A nanobody against a helical face of a putative HD-superfamily hydrolase

A protein surface that mixes hydrocarbon with charge poses an awkward problem. A partner gains by covering the nonpolar side chains, but it pays for every charged group that it strips of water without offering something in return. The target here, a putative HD-superfamily hydrolase from Eubacteriales, presented such a surface, a largely helical site where leucine, isoleucine, methionine and alanine lay among acidic and basic residues.

The target sequence was: MGKYSPEEMKKAFIMILAAVERPGITDLLGWLETTDFYTAPASTKYHGAYKGGLLEHSLNVYERLLKLAAGYDLDSIAIVGLLHDLCKAEFYKESTRNQKDEQGKWQQVPCYTFNDQFPAGHGEKSVMLIMRFIRLTDEEIMAINWHMGGFDIRAHGYGLQEAWGKYPLAVMAHIADLEATWLDETGVKK

The starting nanobody was: QVQLQESGGGLVQPGGSLRLSCAASGFLRLTLFSSWVRQAPGEGREWVSRIKTIDDSTYYADSVKGRFTIARDNVKNTLYLLMDSLKSDDTAVYYCARSYSSSPSLEALDYWGQGTQVTVSS

The predicted pose of the binder on its target:
Amino acid sequence: MGKYSPEEMKKAFIMILAAVERPGITDLLGWLETTDFYTAPASTKYHGAYKGGLLEHSLNVYERLLKLAAGYDLDSIAIVGLLHDLCKAEFYKESTRNQKDEQGKWQQVPCYTFNDQFPAGHGEKSVMLIMRFIRLTDEEIMAINWHMGGFDIRAHGYGLQEAWGKYPLAVMAHIADLEATWLDETGVKK
Amino acid sequence: QVQLQESGGGLVQPGGSLRLSCAASGFLRLTLFSSWVRQAPGEGREWVSRIKTIDDSTYYADSVKGRFTIARDNVKNTLYLLMDSLKSDDTAVYYCARSYSSSPSLEALDYWGQGTQVTVSS
Repeated sequence: MGKYSPEEMKKAFIMILAAVERPGITDLLGWLETTDFYTAPASTKYHGAYKGGLLEHSLNVYERLLKLAAGYDLDSIAIVGLLHDLCKAEFYKESTRNQKDEQGKWQQVPCYTFNDQFPAGHGEKSVMLIMRFIRLTDEEIMAINWHMGGFDIRAHGYGLQEAWGKYPLAVMAHIADLEATWLDETGVKK
Repeated sequence: QVQLQESGGGLVQPGGSLRLSCAASGFLRLTLFSSWVRQAPGEGREWVSRIKTIDDSTYYADSVKGRFTIARDNVKNTLYLLMDSLKSDDTAVYYCARSYSSSPSLEALDYWGQGTQVTVSS
């Protein structure tokens, strides 16, 4: 999956979303251009901790979800796959940290830290941001809201289990996120 | 850089067969439809066949049904057109094309190859 250039990834993302038949999709695409979405990392330290990691991760999840959710509405697959991590736009900033070199001398190295410009959560934040522009179905909302599955800090309540019992797309979105992270984005296997 | 590359065209006698191939760049695997379109000398472009990426469902123009077969190899990111029982009317430049849209129109095709010549001549 890491074979794409940043320009190719951005073009694919825009072309897929532009094909979505939802009023407001053009406004959403316009808003994304004002954010760091296309250059943001996917995390601070692990997979996708580099420029464009968020965009790459979003495309990987979309590809996995296409396979998992065969028979679902294609617009739902695109929305859920490409936009589930929108919460990470305007969320990180470039910084530095101190690290000792092999001689024990301190030096500054680049890293990412948190600077959340809309601290409304994770999956729920993504839903809020998307719904500024387009209407979502209940199943799309649940798939995005709960995409972290058991890693969600809210997972100890009834909400996750109720959502997974009612909305298969929410299960599939979590599976696609895990597959993208561990099968497509780590260099360790496959 | 080249994103779609056709091969397999050539000269063939009526009743003959050809297999066209179209290799695609990696990111084009995300397109929803893969299509073959042809253009005869002095004519407009005519869609020939397409295949839906999700479920491999196929569509054929009436002029080629029963004679042409579209297929794809997802691992190699390659599209094929097997052409049997070729007629002189099949003489054209054949293009592969890809679309992110579900629209059946030629205007919705986002990416095009350079084309390969097929000539059916006695």

All structures and outcomes were computed rather than measured, and each effect on binding reflects how a structure prediction model judged the interface. Residues are numbered sequentially along each chain, without an antibody numbering scheme.

In the starting model, all three binding loops of the nanobody reached the target. In CDR1, Phe27 lay against target Tyr4 and Glu8, while Arg29 touched Tyr4 and Glu63, making a hydrogen bond to the former and a salt bridge to the latter. Leu30 of the same loop met target Ile16 and Glu63, and Leu32 met target Leu66 and Leu74. From CDR2, Ile54 rested on target Leu66 and Ala70. In CDR3, Tyr100 covered target Ala12, Met15 and Ile16, with Asp110 against target Met15 and Tyr111 against target Lys11. Each mutant was made from the best design so far and compared with it.

The first mutant combined Gly26Lys, Arg29Asn, Leu30Lys and Tyr100Leu, and it underperformed badly in silico. It could not be placed reliably on the target, so its new contacts were unknown. Gly26 had only grazed target Tyr4, but the other mutations removed the charge paired with target Glu63, put a charge where leucine had met target Ile16, and took away the ring at position 100. Any of these could have contributed, and none was kept.

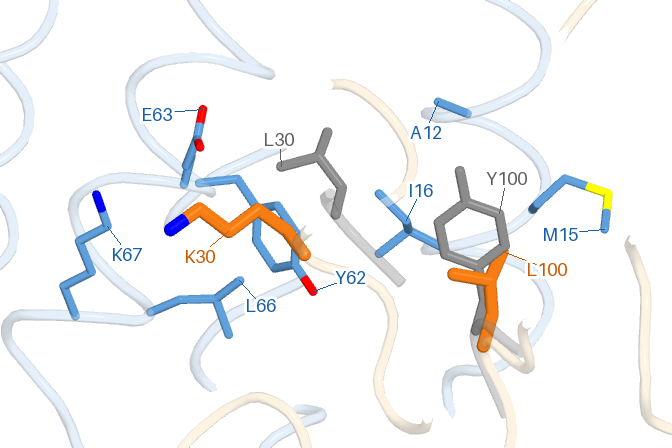
Leu30Lys and Tyr100Leu are laid onto the earlier pose near target Ala12, Met15, Ile16 and Glu63, with old side chains in gray, new ones in orange and target residues in blue. In every panel, a dashed line is a polar contact in that particular model; a bond that most other predictions lack is treated as absent in the text.

For Leu32Trp, Tyr100Leu, Asp110Ser and Tyr111Trp together, the predicted effect was strongly negative. The original residues had touched both the target's Leu66 and Leu74 and its helix bearing Lys11 and Met15. The mutant, which had no dependable pose, changed side-chain size at both places, so the loss could not be assigned to either.

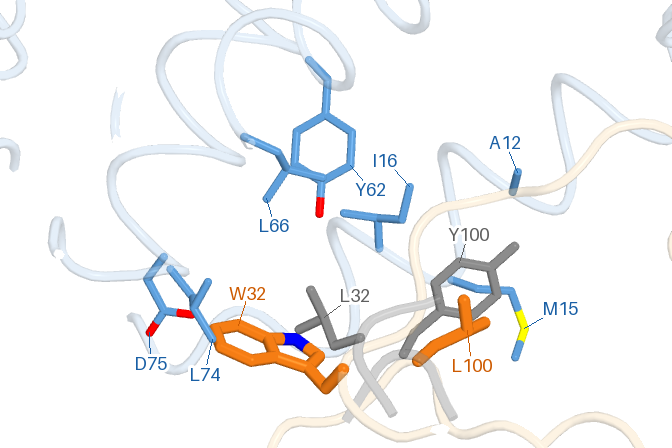
Tyr100Leu and Leu32Trp are superimposed on the earlier pose beside target Met15, Ile16, Leu66 and Leu74.

Tyr111Trp alone was expected to give a weaker binder. Tyrosine had lain against target Lys11, whose long methylene chain is a common partner for aromatic rings. Tryptophan is also aromatic, so its greater bulk or the missing hydroxyl may have been the difficulty, but the modelled complex was too uncertain to say.

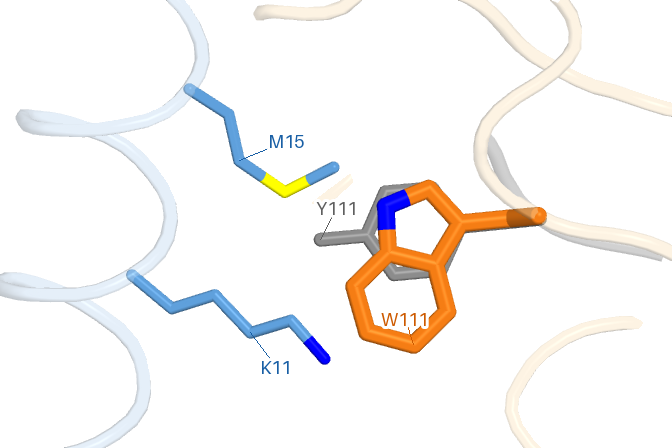
Tyr111Trp is shown with target Lys11 and Met15.

A mutant carrying Phe27His, Leu32Tyr, Tyr100His and Tyr111His fell far below the starting design in silico. Histidine is smaller and more polar than the rings that had met the target between Tyr4 and Ile16, and tyrosine brought bulk and a hydroxyl to the position facing target Leu66. A general loss of nonpolar fit was plausible, although no trustworthy arrangement emerged to confirm it.

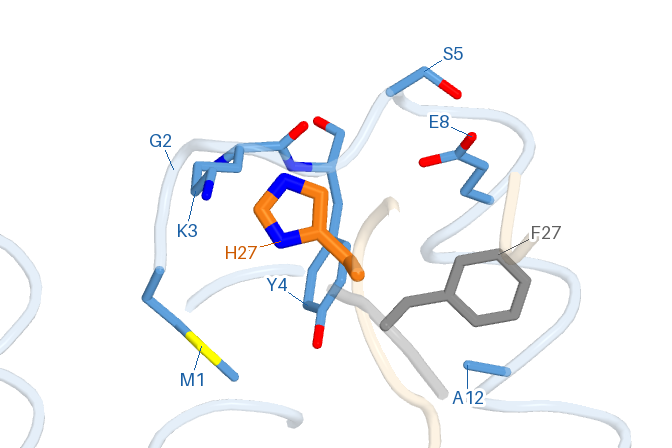
Phe27His is laid onto the earlier pose near target Tyr4, Glu8 and Ala12.

Leu32Asp was expected to hurt binding severely. The leucine had sat against target Leu66 and Leu74, hydrocarbon against hydrocarbon, and with aspartate the nanobody found no settled position. A carboxylate is costly to dehydrate, and leucine side chains offer it neither a hydrogen bond nor a countercharge, which probably accounted for the result.

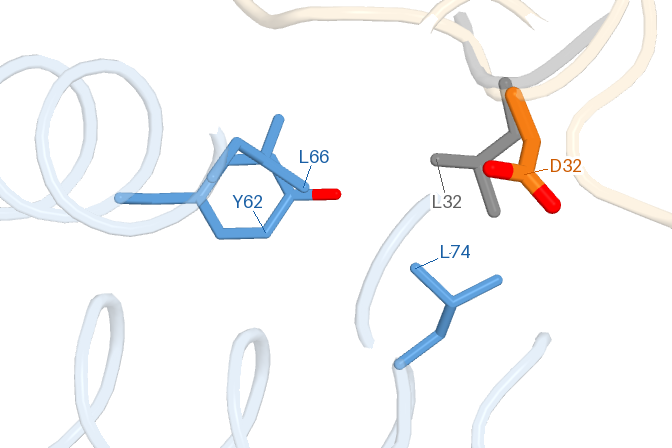
Leu32Asp is superimposed on the earlier pose with target Tyr62, Leu66 and Leu74.

The predicted effect of Arg29Gly was negative. Glycine could supply neither the arginine's salt bridge to target Glu63 nor its side-chain contact with target Tyr4, and the binding mode became uncertain. Those losses were the simplest explanation, though glycine may also have loosened the loop.

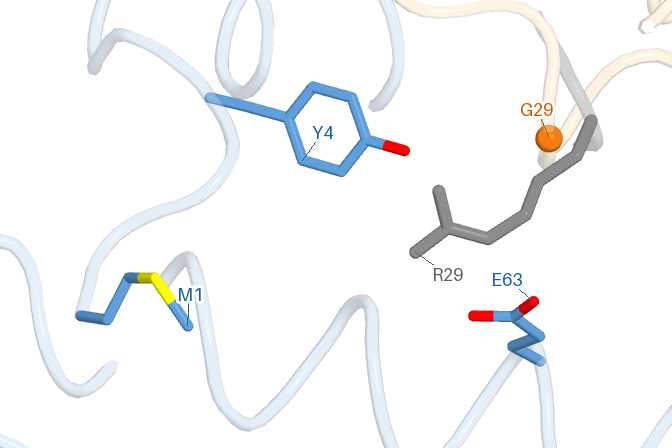
Arg29Gly is shown with target Met1, Tyr4 and Glu63.

With Leu30His, the nanobody was expected to be a much weaker binder. Leucine had fitted against target Ile16 and Glu63, whereas the histidine mutant could not be positioned with confidence. Although a glutamate lay nearby, this position seemed to need nonpolar contact, perhaps because a partly buried imidazole would leave its nitrogens without suitable partners.

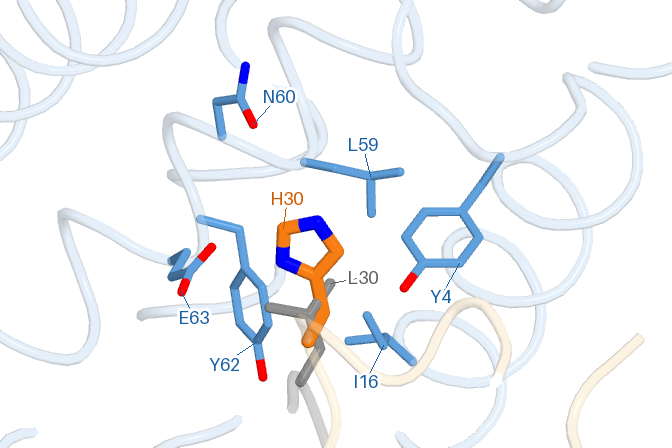
Leu30His appears among target Ile16, Leu59, Tyr62 and Glu63.

Arg29His, Leu30Ser, Leu32Gly and Tyr100His, made together, underperformed by a wide margin in silico. The leucines that had reached target Ile16, Leu66 and Leu74 were cut back, and the arginine paired with target Glu63 became a shorter, mostly neutral residue. With the ring at position 100 altered too and no reliable complex to inspect, the separate costs remained unknown.

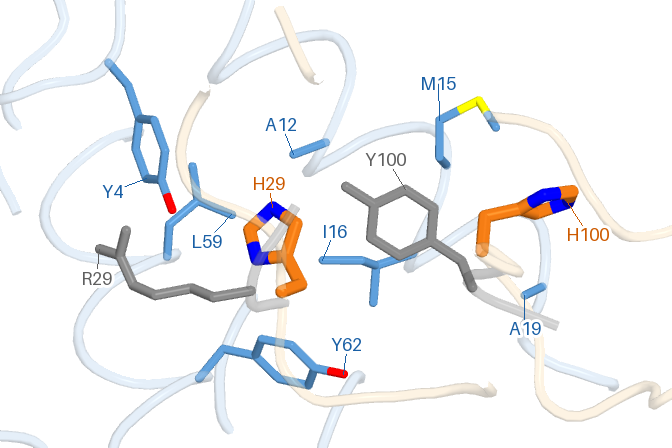
Arg29His and Tyr100His are laid onto the earlier pose near target Tyr4, Ala12, Met15 and Ile16.

Tyr100Met had a large negative predicted effect. The tyrosine had spread across target Ala12, Met15 and Ile16, neighbors on one face of a helix, and the methionine mutant yielded no credible pose. Nonpolar character alone was apparently insufficient here, since a thin, flexible chain lacks the broad, rigid surface of a ring.

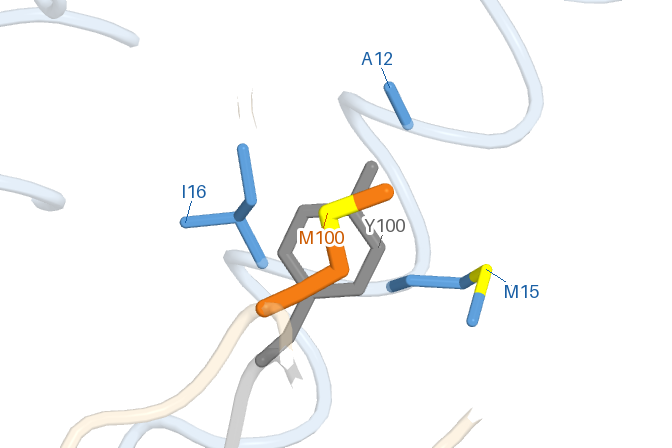
Tyr100Met is shown with target Ala12, Met15 and Ile16.

Phe27Lys underperformed in silico. Phenylalanine had rested on target Tyr4 and Glu8. Lysine might in principle have paired with that glutamate, but the prediction gave no firm geometry to support such a bond. An exposed charge was probably a poor exchange for the packing of the ring.

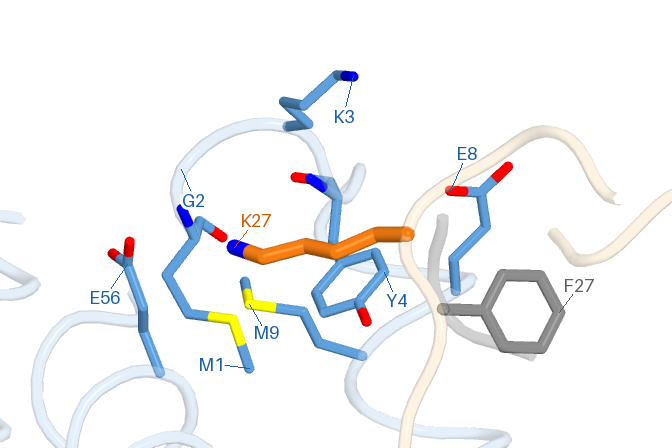
Phe27Lys is superimposed on the earlier pose near target Tyr4, Glu8, Met9 and Glu56.

Tyr100Phe left predicted binding essentially unchanged. Phenylalanine covered target Ala12, Met15 and Ile16 just as tyrosine had, which suggested that the ring did the work and the hydroxyl added little. Since it offered no clear gain, Tyr100 was retained.

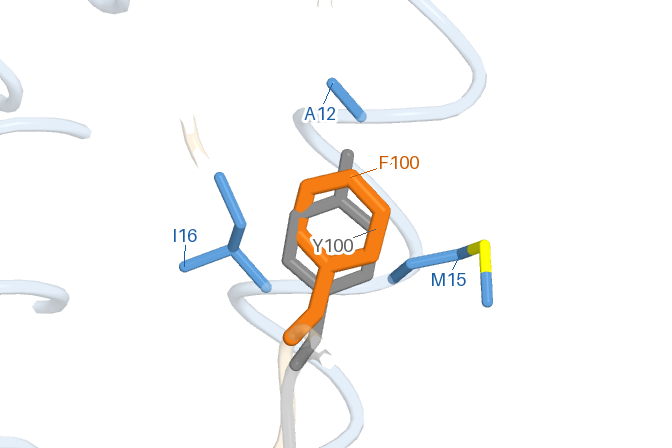
Tyr100Phe is shown beside target Ala12, Met15 and Ile16.

Tyr100Ile was expected to produce a far weaker binder. The defined contact with target Ala12, Met15 and Ile16 gave way to an unresolved binding mode. Isoleucine is strongly hydrophobic, but it is short and branches next to the backbone. Taken with methionine and phenylalanine, it pointed to a need for the reach and flatness of a six-membered ring. The starting nanobody remained the best design so far.

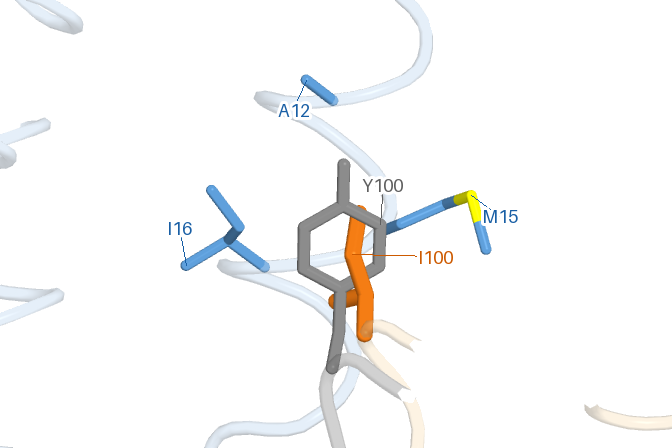
Tyr100Ile appears with target Ala12, Met15 and Ile16.

Ser103Arg outperformed the starting design in silico. The serine, in CDR3, had made no consistent contact, whereas arginine lay against Glu21 in a target loop and formed a salt bridge with it. Binder Tyr111 also gained a contact with target Met15. The long cationic side chain presumably helped by reaching an unused acidic group without sacrificing existing packing. The mutation was carried forward.

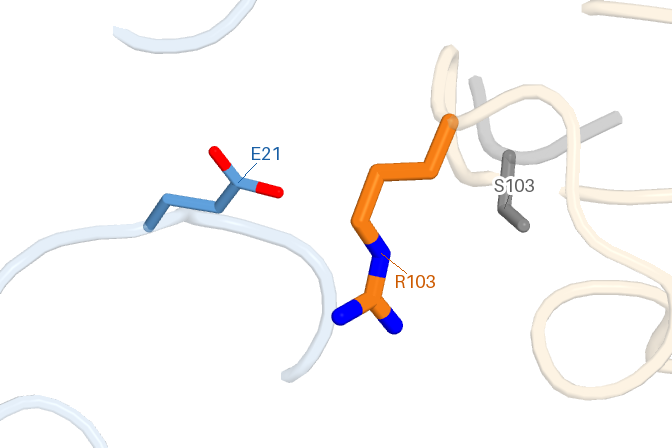
Ser103Arg is shown with target Glu21.

On that background, Leu30Phe, Lys52Arg, Ser102Ala and Leu106Ile together had a positive predicted effect. In the parent model Leu30 had touched target Ile16, Leu59, Tyr62 and Glu63, while Phe30 met target Ala12, Leu59 and Glu63. Ala102 settled against target Leu74, which serine had only brushed. Arg52 came into marginal contact with target Leu66 and Leu74, where lysine had had no steady partner, and position 106 made no lasting contact in either form.

Elsewhere, binder Phe27 lost a contact it had made in the parent with target Ala12, and binder Tyr111 lost its contact with target Met15. Better nonpolar fit at positions 30 and 102 was a reasonable reading, but no mutation was tested separately. All four passed into the new best design so far.

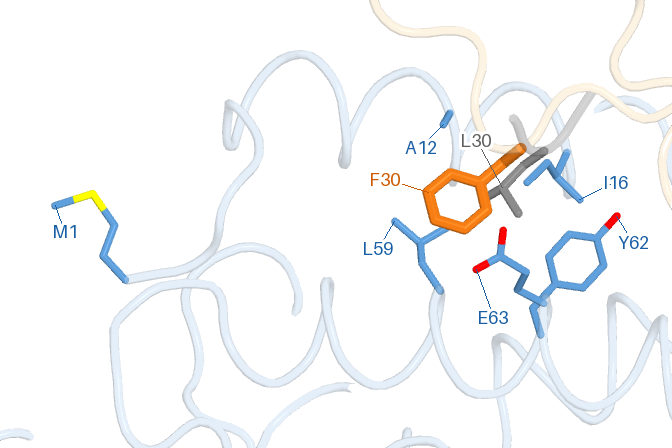
Leu30Phe appears among target Ala12, Ile16, Leu59, Tyr62 and Glu63.

Ile54Phe was expected to make the nanobody a stronger binder. Isoleucine had by then been lying against target Leu66 and Lys67, and phenylalanine instead spanned Leu66, Ala70 and Leu74. The larger ring seemed to cover this nonpolar patch more completely, shielding more hydrocarbon from water. Phe54 was kept.

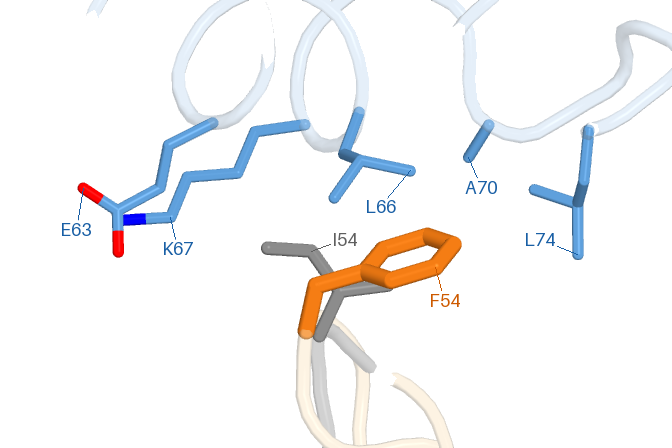
Ile54Phe is shown with target Leu66, Lys67, Ala70 and Leu74.

Phe54Leu underperformed the best design so far in silico. Leucine gave up target Ala70 and Leu74 and touched Leu66 and Lys67, as isoleucine had. The matching behavior of the two aliphatic isomers suggested that the size and shape of the ring mattered more than where a chain branched, and phenylalanine stayed.

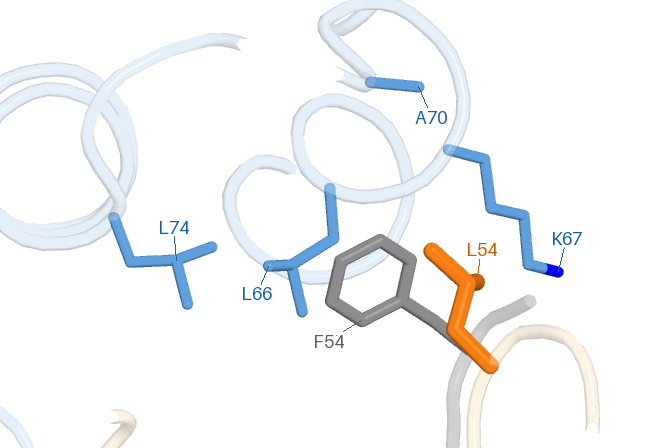
Phe54Leu is shown beside target Leu66, Lys67, Ala70 and Leu74.

Ser57Thr was expected to help binding, and it was adopted. Neither serine nor threonine at this CDR2 position made a persistent contact with the target, so the contacts did not explain the gain. An effect of the branched side chain on loop conformation was possible but unproven.

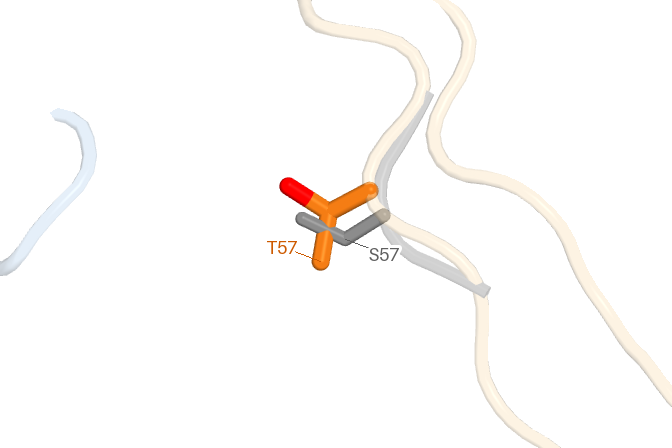
Ser57Thr is shown with no target residue close enough to be drawn.

The best design overall carried Leu30Phe, Lys52Arg, Ile54Phe, Ser57Thr, Ser102Ala, Ser103Arg and Leu106Ile. It far outperformed the starting nanobody in silico, and its interface was predicted with confidence.

Its sequence was: QVQLQESGGGLVQPGGSLRLSCAASGFLRFTLFSSWVRQAPGEGREWVSRIRTFDDTTYYADSVKGRFTIARDNVKNTLYLLMDSLKSDDTAVYYCARSYSARPSIEALDYWGQGTQVTVSS

In this model, binder Arg103 formed salt bridges with target Glu21 and Asp75 and a hydrogen bond to the backbone of target Ala19. Binder Arg29 kept its salt bridge to target Glu63 and now made a hydrogen bond to target Asn60. Binder Phe27 lay on target Glu8 and Met9, and binder Leu32 and Asp110 still touched target Leu66 and Met15, respectively.

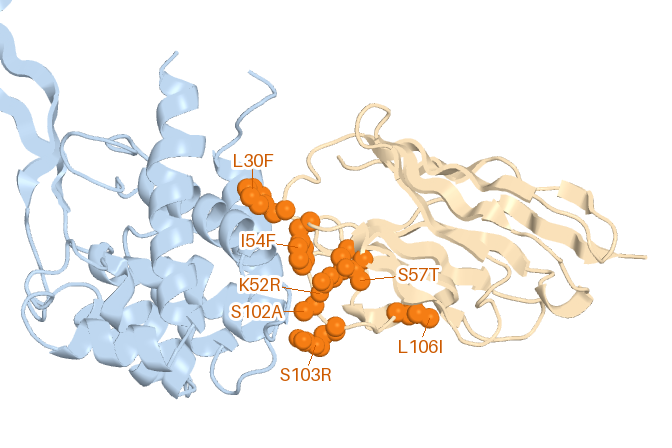
The whole final complex is shown with the target in pale blue, the binder in pale orange and the side chains that differ from the start as orange spheres.

The predictions favored a binder that laid aromatic rings over the target's nonpolar patches: tyrosine or phenylalanine at position 100 over Ala12, Met15 and Ile16, and phenylalanine at position 54 over Leu66, Ala70 and Leu74. They also favored nonpolar residues at binder positions 27, 30 and 32, and arginines at 29 and 103 to pair with the target's carboxylates. Phe30 and Ala102 were supported only as part of a group, and Thr57 was preferred for no visible reason. The changes to avoid, by these predictions, were aliphatic substitutes for the rings at 54 and 100, polar or charged residues at 27, 30 and 32, removal of the Arg29 side chain, and tryptophan in place of Tyr111.